# Reshaping a minibinder for a DUF4123 domain-containing protein

The target is a DUF4123 domain-containing protein from Burkholderiales, and the sequence may represent just one of its domains.

Target sequence: MMNTAHWRVQELQHHSADIAWLNAEDARRAYEVAGLHDSKTHFGLNVNTVDSIERLVFGNDAATATKWLRARMPGTQQIVVVFGEDECFLCSSVFLVENWSDIFVPSRDDAMIYSHDTPLILFYCHENEIEVGQRRVFD

Starting minibinder, 94 residues: MEYSKEEMIEEALEAVKDEVEEMLEEAFEELGMEGEEPPDPEKLEDQILAFVAILARDYLENNDDPEPEDVKGFMLDVAEIAVWEVVLFLKAKQ

A model of the two together, with the target as the first chain:
């Protein structure tokens, strides 16, 4: 069951046509999957479960960051964005690349982002940094 | 007698191996993939077990002196999640 009263759902309601919030069961599963790839030592991706990790510190140039993300998220993929156990949504990779700066708030948000279509996985951390890599489980 | 980290993982992997085939079957049923088989089920099982072992080692590095039963419980929990992740990926490829 979707929690439509959740503050993040309300905050992002202007994107409602592009975001599909997960019900409680699907969100719990997404949260559990995200947890497999969470680092125990820093706010980022687990180097033991994720290969080829690249990191960007987002600066004041949103266009450069958007271009960096676009190069690493080619085509259109269905992705899951996981902020927390009851705060997960589906969107397209194109939507995320175009709107990341509106979705993620520095000093507040940590989020795991992973593709349903490919091994692609990303971690946005509250220090305004992102890591991108490939999940190993699909060798 | 005390177990080394590797001995605890190796022992628990035997129990996890016994469960993974059933976990895969249950995940296929839940996702509407009844009667389907993965392309190479033995290879898939081995990949899941290798993944579980990686996370078990990570767990042991970050937890002081867990009991063998705690390690096994962790590995069974991870195995179920990993099975789910793999089956979701397979479904998306269809």
């Amino acid at each position: 069951m979707m929690n439509t009263a959740h503050w993040r759902v309300q905050e992002l309601q202007h994107h409602s046509a592009d975001i599909a919030w997960l019900n409680a069961e699907d969100a719990r599963r997404a949260y559990e999957v995200a947890g497999l790839h969470d680092s125990k030592t820093h706010f980022g991706l687990n180097v033991n479960t994720v290969d080829s990790i690249e990191r960007l510190v987002f600066g004041n140039d949103a266009a450069t960051a958007t271009k960096w993300l676009r190069a690493r998220m080619p085509g259109t993929q269905q992705i899951v964005v996981v902020f927390g156990e009851d705060e997960c949504f589906l969107c397209s990779s194109v939507f995320l690349v175009e709107n990341w700066s509106d979705i993620f708030v520095p000093s507040r948000d940590d989020a795991m982002i992973y593709s349903h279509d490919t091994p692609l996985i990303l971690f946005y951390c509250h220090e305004n940094e992102i890591e991108v890599g490939q999940r190993r489980v699909f060798d | 007698m005390e177990y080394s980290k590797e001995e605890m993982i190796e022992e628990a992997l035997e129990a996890v191996k016994d469960e993974v085939e059933e976990m895969l079957e249950e995940a296929f049923e839940e996702l509407g993939m009844e009667g389907e088989e993965p392309p190479d089920p033995e290879k898939l099982e081995d990949q899941i077990l290798a993944f579980v072992a990686i996370l078990a080692r990570d767990y042991l590095e970050n937890n002081d002196d867990p009991e063998p039963e705690d390690v096994k419980g962790f590995m069974l929990d991870v195995a179920e999640i990993a099975v789910w992740e793999v089956v979701l990926f397979l479904k998306a490829k269809q």

The target's site combines a helical surface, including R29, V33, L36 and H37, with loops carrying residues such as K40, N46, H116 and R135. The binder meets it mainly through helices 2 and 3.

All structures and binding effects here come from computational prediction, not measurement. Each candidate is built from and compared with the reference, the best design so far. Substitutions are always in the binder and carry forward only when a candidate becomes the reference.

## Candidate 1: E37P, L88K and F89N

Binder E37, in a loop, and L88, on helix 3, have no steady target contact, while F89 rests on target T118, P119 and F138. Predicted binding is reduced. K88 and N89 only graze the target, and binder E85 loses its hydrogen bond to target H37. The thinner contact may matter, but no substitution can be singled out.

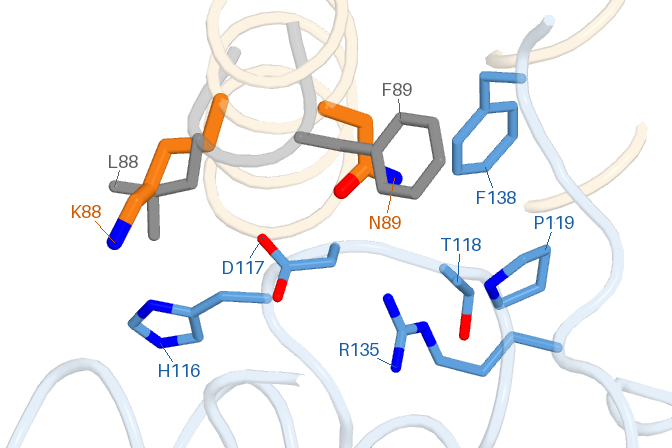
F89N and L88K near target H116, T118, P119 and R135, with old side chains gray, new ones orange and target residues blue. Each close-up shows one of several predicted models, with close polar atoms joined by dashes; the text goes by what most predictions agree on, which may be fewer bonds.

## Candidate 2: A50D

A50, on binder helix 2, makes no lasting contact with the target. With aspartate, predicted affinity is higher, and this candidate becomes the reference. D50 has no steady partner either, so the contacts do not explain the gain.

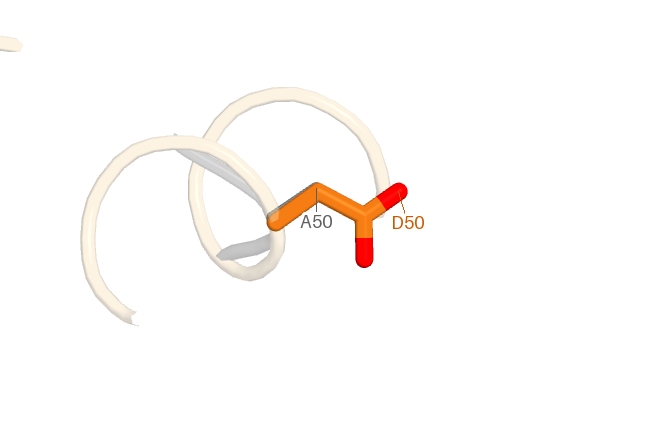
A50D, with no target residue close enough to draw.

## Candidate 3: L88F

Binder L88 has no consistent partner on the target. Phenylalanine is predicted to weaken binding. The ring reaches target R29, and binder F89 gains target D117, so the added contacts leave the decline unexplained.

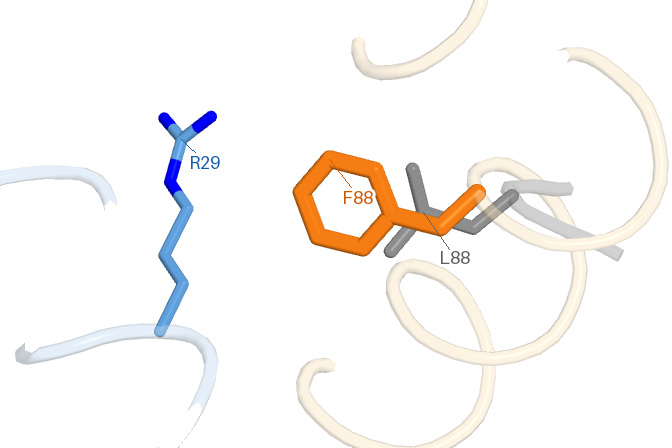
L88F beside target R29.

## Candidate 4: E85Y

On helix 3, binder E85 lies against target V33, hydrogen-bonds to H37 and forms a salt bridge with R135. Predicted affinity is much lower. Tyrosine touches V33 and F138 and hydrogen-bonds to R135, but it is uncharged, and binder F89 loses target T118 and P119. Lost charge pairing and added bulk are the likely causes.

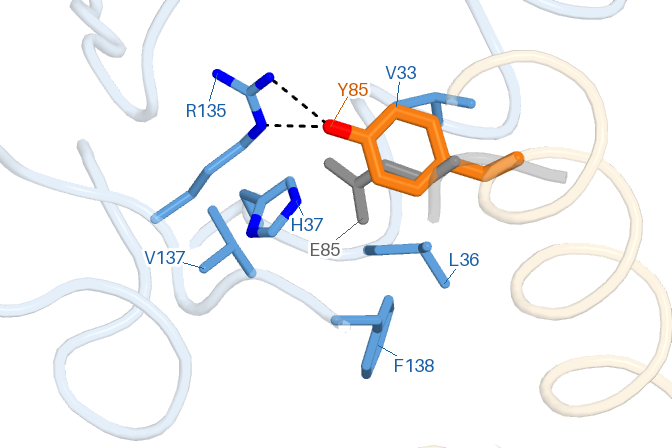
E85Y among target V33, H37, R135 and F138.

## Candidate 5: N62Q

Binder N62, on helix 2, brushes target K40. Predicted binding is essentially unchanged. The longer glutamine settles against K40, and binder D58 gains a hydrogen bond to target N48, apparently to little effect.

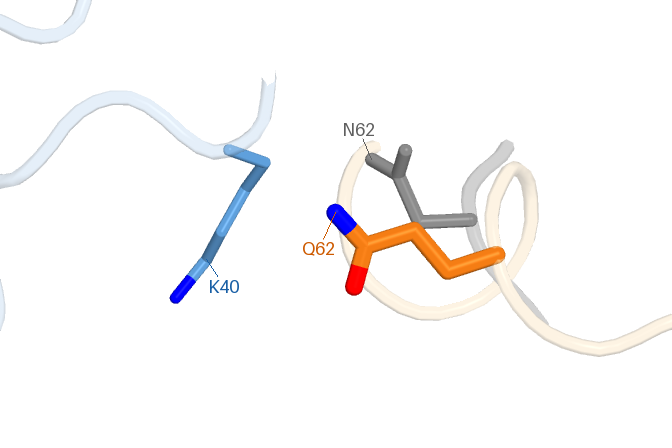
N62Q beside target K40.

## Candidate 6: I54V

Binder I54, on helix 2, leans on target N48. Valine leaves predicted affinity about the same. It keeps that contact, suggesting that isoleucine's extra carbon is dispensable.

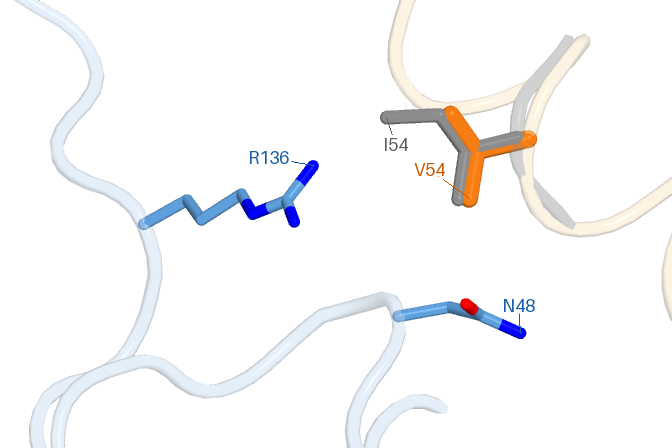
I54V near target N48 and R136.

## Candidate 7: V86I

On helix 3, binder V86 touches target F138. Predicted binding is effectively unchanged. Isoleucine also reaches target V137, but this extra nonpolar contact seems to add little.

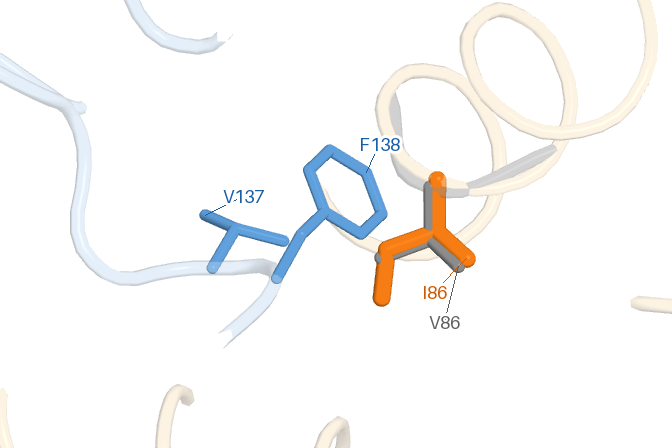
V86I with target V137 and F138.

## Candidate 8: L55W

Binder L55, on helix 2, nestles against target L36 and T49. Tryptophan is predicted to weaken binding greatly. It keeps L36 but trades T49 for K40, and binder D58 loses its hydrogen bond to target N46. The indole ring is probably too large to fit without disturbing its neighbors.

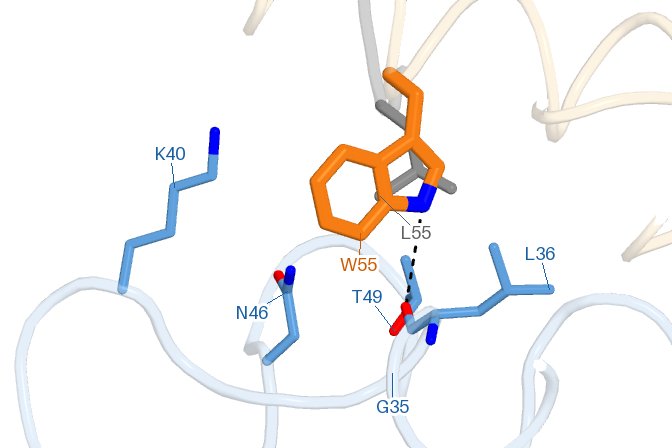
L55W among target L36, K40, N46 and T49.

## Candidate 9: E85A, F89N and A92V

Along helix 3, binder E85 bonds with target H37 and R135, F89 covers target T118 and P119, and A92 skims target H116 and D117. Predicted binding is sharply reduced. A85 retains only target V33, while N89 and V92 make glancing contacts. Losing the salt bridge is a plausible cause, though it is not isolated here.

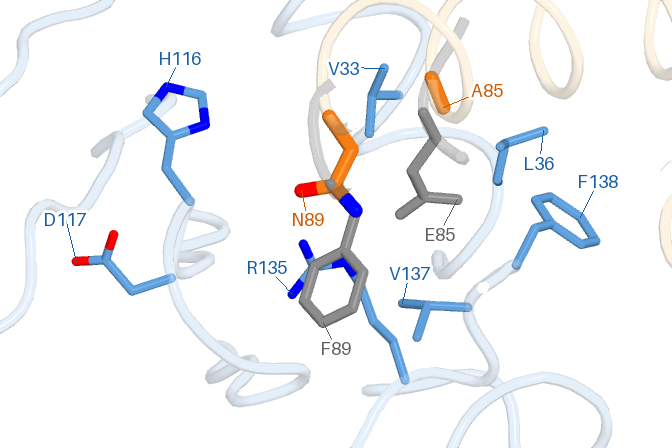
F89N and E85A near target V33, H116, R135 and F138.

## Candidate 10: F89G

The ring of binder F89 lies on target T118 and P119. Without it, predicted affinity is about the same. Glycine hardly reaches target H116, but binder L88 now meets that histidine and binder K93 meets target D117. Either these contacts compensate or the ring contributes little.

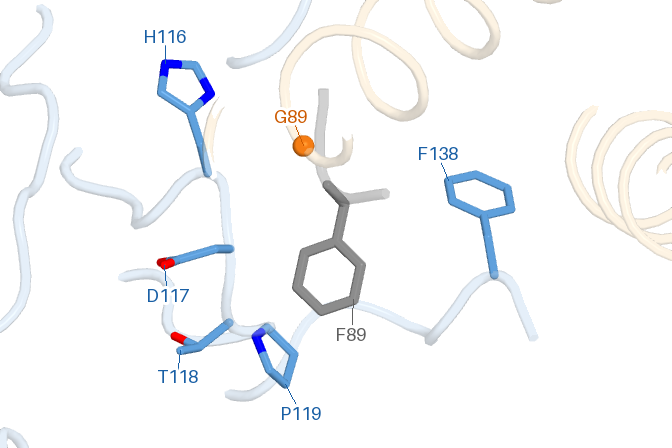
F89G near target H116, T118 and P119.

## Candidate 11: L55Y, D58E and E85V

Binder L55 contacts target L36 and T49. Nearby on helix 2, D58 forms a salt bridge with target K40 and a hydrogen bond to N46, while binder E85 pairs with target R135. Predicted affinity is far lower. The binder cannot be placed reliably, so its new contacts are unknown. Bulk at 55 and lost charge at 85 are suspects, given earlier candidates.

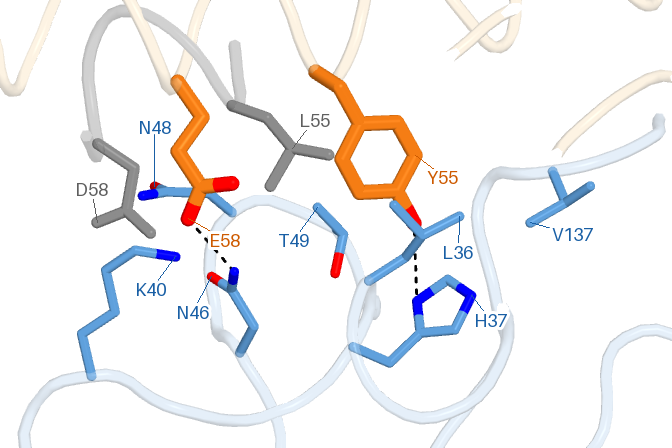
L55Y and D58E with target L36, K40, N46 and T49.

## Candidate 12: A92E

Binder A92 lightly touches target H116 and D117. Predicted binding is more or less unchanged. Glutamate presses against H116 but brings its negative charge near that of D117, and the two effects may cancel.

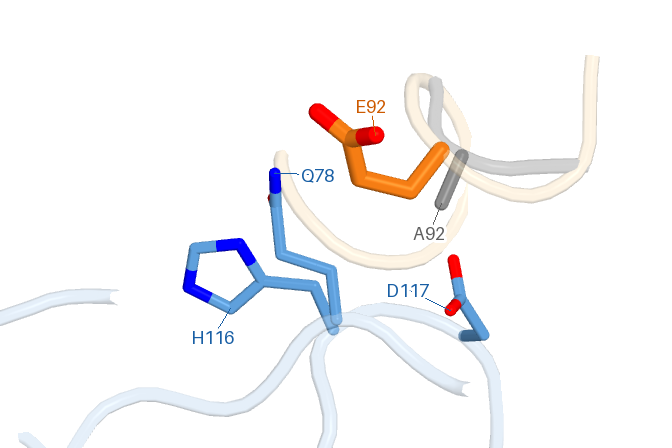
A92E near target Q78, H116 and D117.

## Candidate 13: F89L

Binder F89 sits against target T118 and P119. With leucine, predicted affinity holds roughly steady. Only the T118 contact remains, again suggesting that an aromatic ring is unnecessary here.

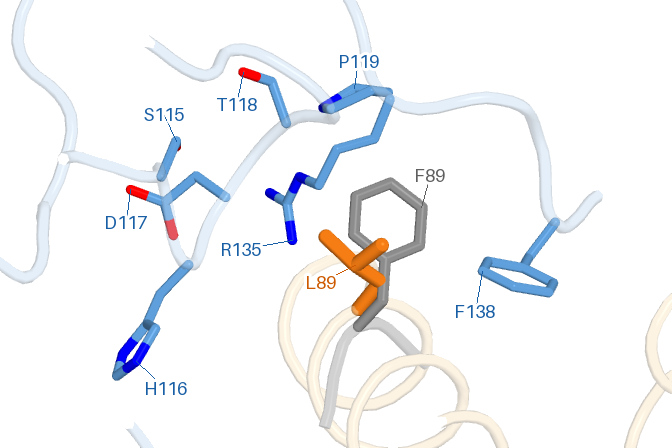
F89L beside target T118 and P119.

## Candidate 14: E30Y, F51W and V78A

Binder E30, on helix 1, forms a salt bridge with target R29. F51, on helix 2, fits against target L36, H37 and T49, and V78, on helix 3, grazes target L36. The combination is predicted to weaken binding severely. Y30 exchanges the salt bridge for a hydrogen bond to target E25, W51 adds target V137, and A78 loses touch. Crowding at 51 or the lost contacts could be responsible.

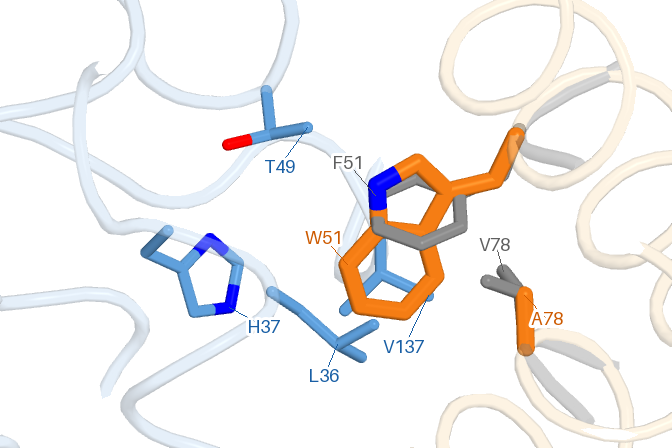
F51W and V78A with target L36, H37, T49 and V137.

## Candidate 15: W84Y, E85D and F89N

On helix 3, binder W84 rests on target R29, E85 engages target V33, H37 and R135, and F89 meets target T118 and P119. Predicted binding is essentially unchanged. Y84 touches target R29 and V33, D85 keeps the R135 salt bridge without the H37 hydrogen bond, and N89 hydrogen-bonds to target R135. This suggests that charge matters more than length at 85.

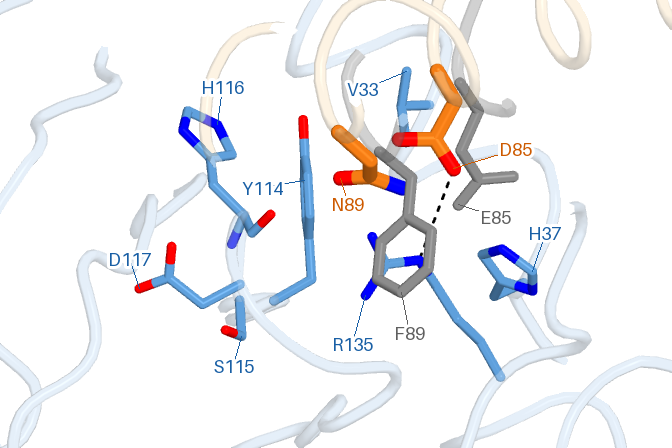
E85D and F89N near target V33, H37 and R135.

## Candidate 16: D58Y

Binder D58 pairs with target K40 and hydrogen-bonds to N46. Predicted affinity is lower with tyrosine. Its ring lies against both residues, and it hydrogen-bonds instead to target S39 and the K40 backbone. This polar loop probably suits a carboxylate better than a bulky neutral ring.

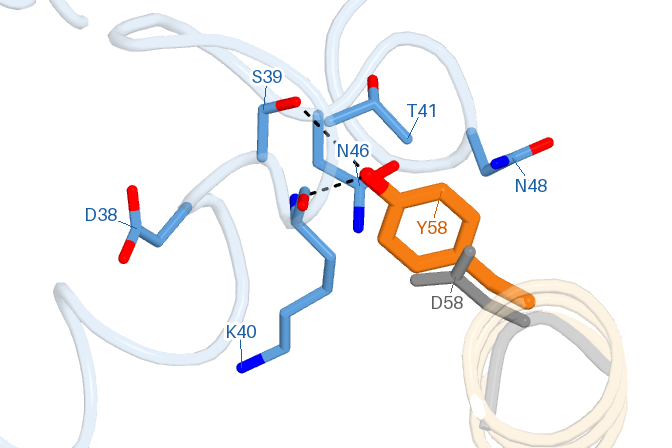
D58Y among target S39, K40 and N46.

## Candidate 17: D58E, E85D and K93R

Binder D58 bonds with target K40 and N46, and E85 with target H37 and R135, while K93, on helix 3, has no steady partner. Predicted binding is improved, and all three substitutions join A50D in the reference. E58 keeps its partners and adds a hydrogen bond to target N48, D85 preserves the salt bridge to target R135, and R93 reaches target D117. Broader contact with both charge pairs intact may explain the gain, but the individual contributions are unresolved.

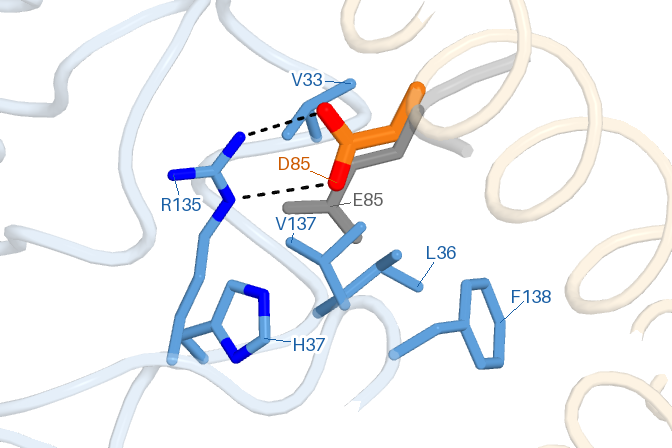
E85D with target V33, H37 and R135.

## Candidate 18: E58D

Binder E58 forms a salt bridge with target K40 and hydrogen bonds to N46 and N48. Returning to aspartate leaves predicted affinity about the same, and the reference keeps E58. D58 holds only the N46 bond, so glutamate's extra contacts are unlikely to explain the preceding gain alone.

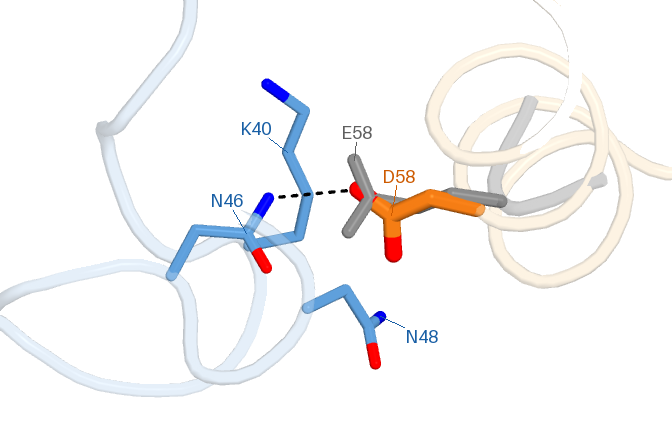
E58D near target K40, N46 and N48.

## Candidate 19: F89N

In this reference, binder F89 touches target D117, T118 and V137. Asparagine is predicted to strengthen binding and is carried forward. N89 lies against target H116 and hydrogen-bonds to it. Further hydrogen bonds link binder R93 to the target H116 backbone, and the binder A92 backbone to target Q78. Earlier candidates containing F89N show no gain, so the benefit may depend on D85 and R93, or may be masked there by the accompanying substitutions.

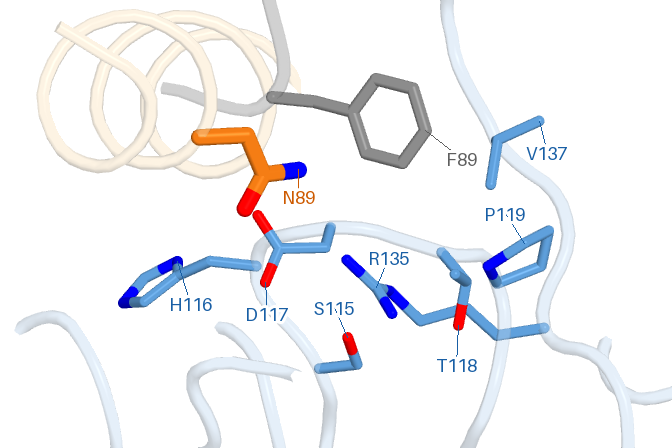
F89N among target H116, D117, T118 and V137.

## The final design

Candidate 19 is the best overall, carrying A50D, D58E, E85D, F89N and K93R. Its predicted binding is greatly improved over the start, and its interface is modelled with confidence.

Final sequence: MEYSKEEMIEEALEAVKDEVEEMLEEAFEELGMEGEEPPDPEKLEDQILDFVAILAREYLENNDDPEPEDVKGFMLDVAEIAVWDVVLNLKARQ

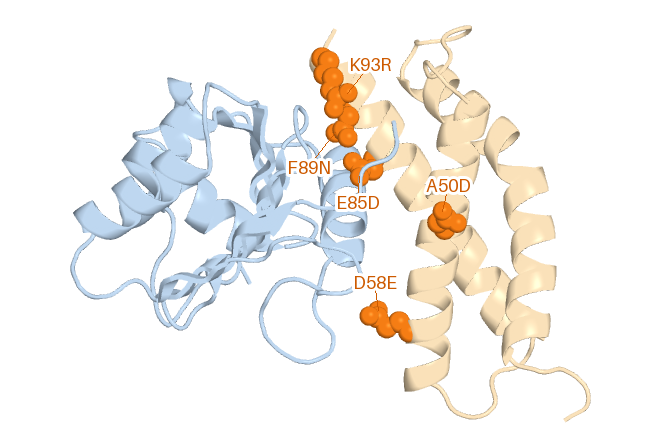
The final complex, with the target pale blue, the binder pale orange and side chains that differ from the start as orange spheres.

## What this target wants from a binder

The predictions favor a nonpolar center, with binder F51, I54, L55 and I81 covering the surface around target V33, L36, N48 and T49. They favor acidic residues beside it: one at binder position 85 facing target R135, and aspartate or glutamate at 58 facing target K40 and N46. With binder D85 and R93 present, they prefer asparagine at 89, hydrogen-bonding to target H116. Aspartate at 50 also helps, for no evident contact reason.

The predictions argue against removing the charge at 85 and against placing large aromatic side chains at 55, 58 or 88. Modest changes at 54, 62 and 86 make little difference, and extra contacts alone are a poor guide to predicted affinity.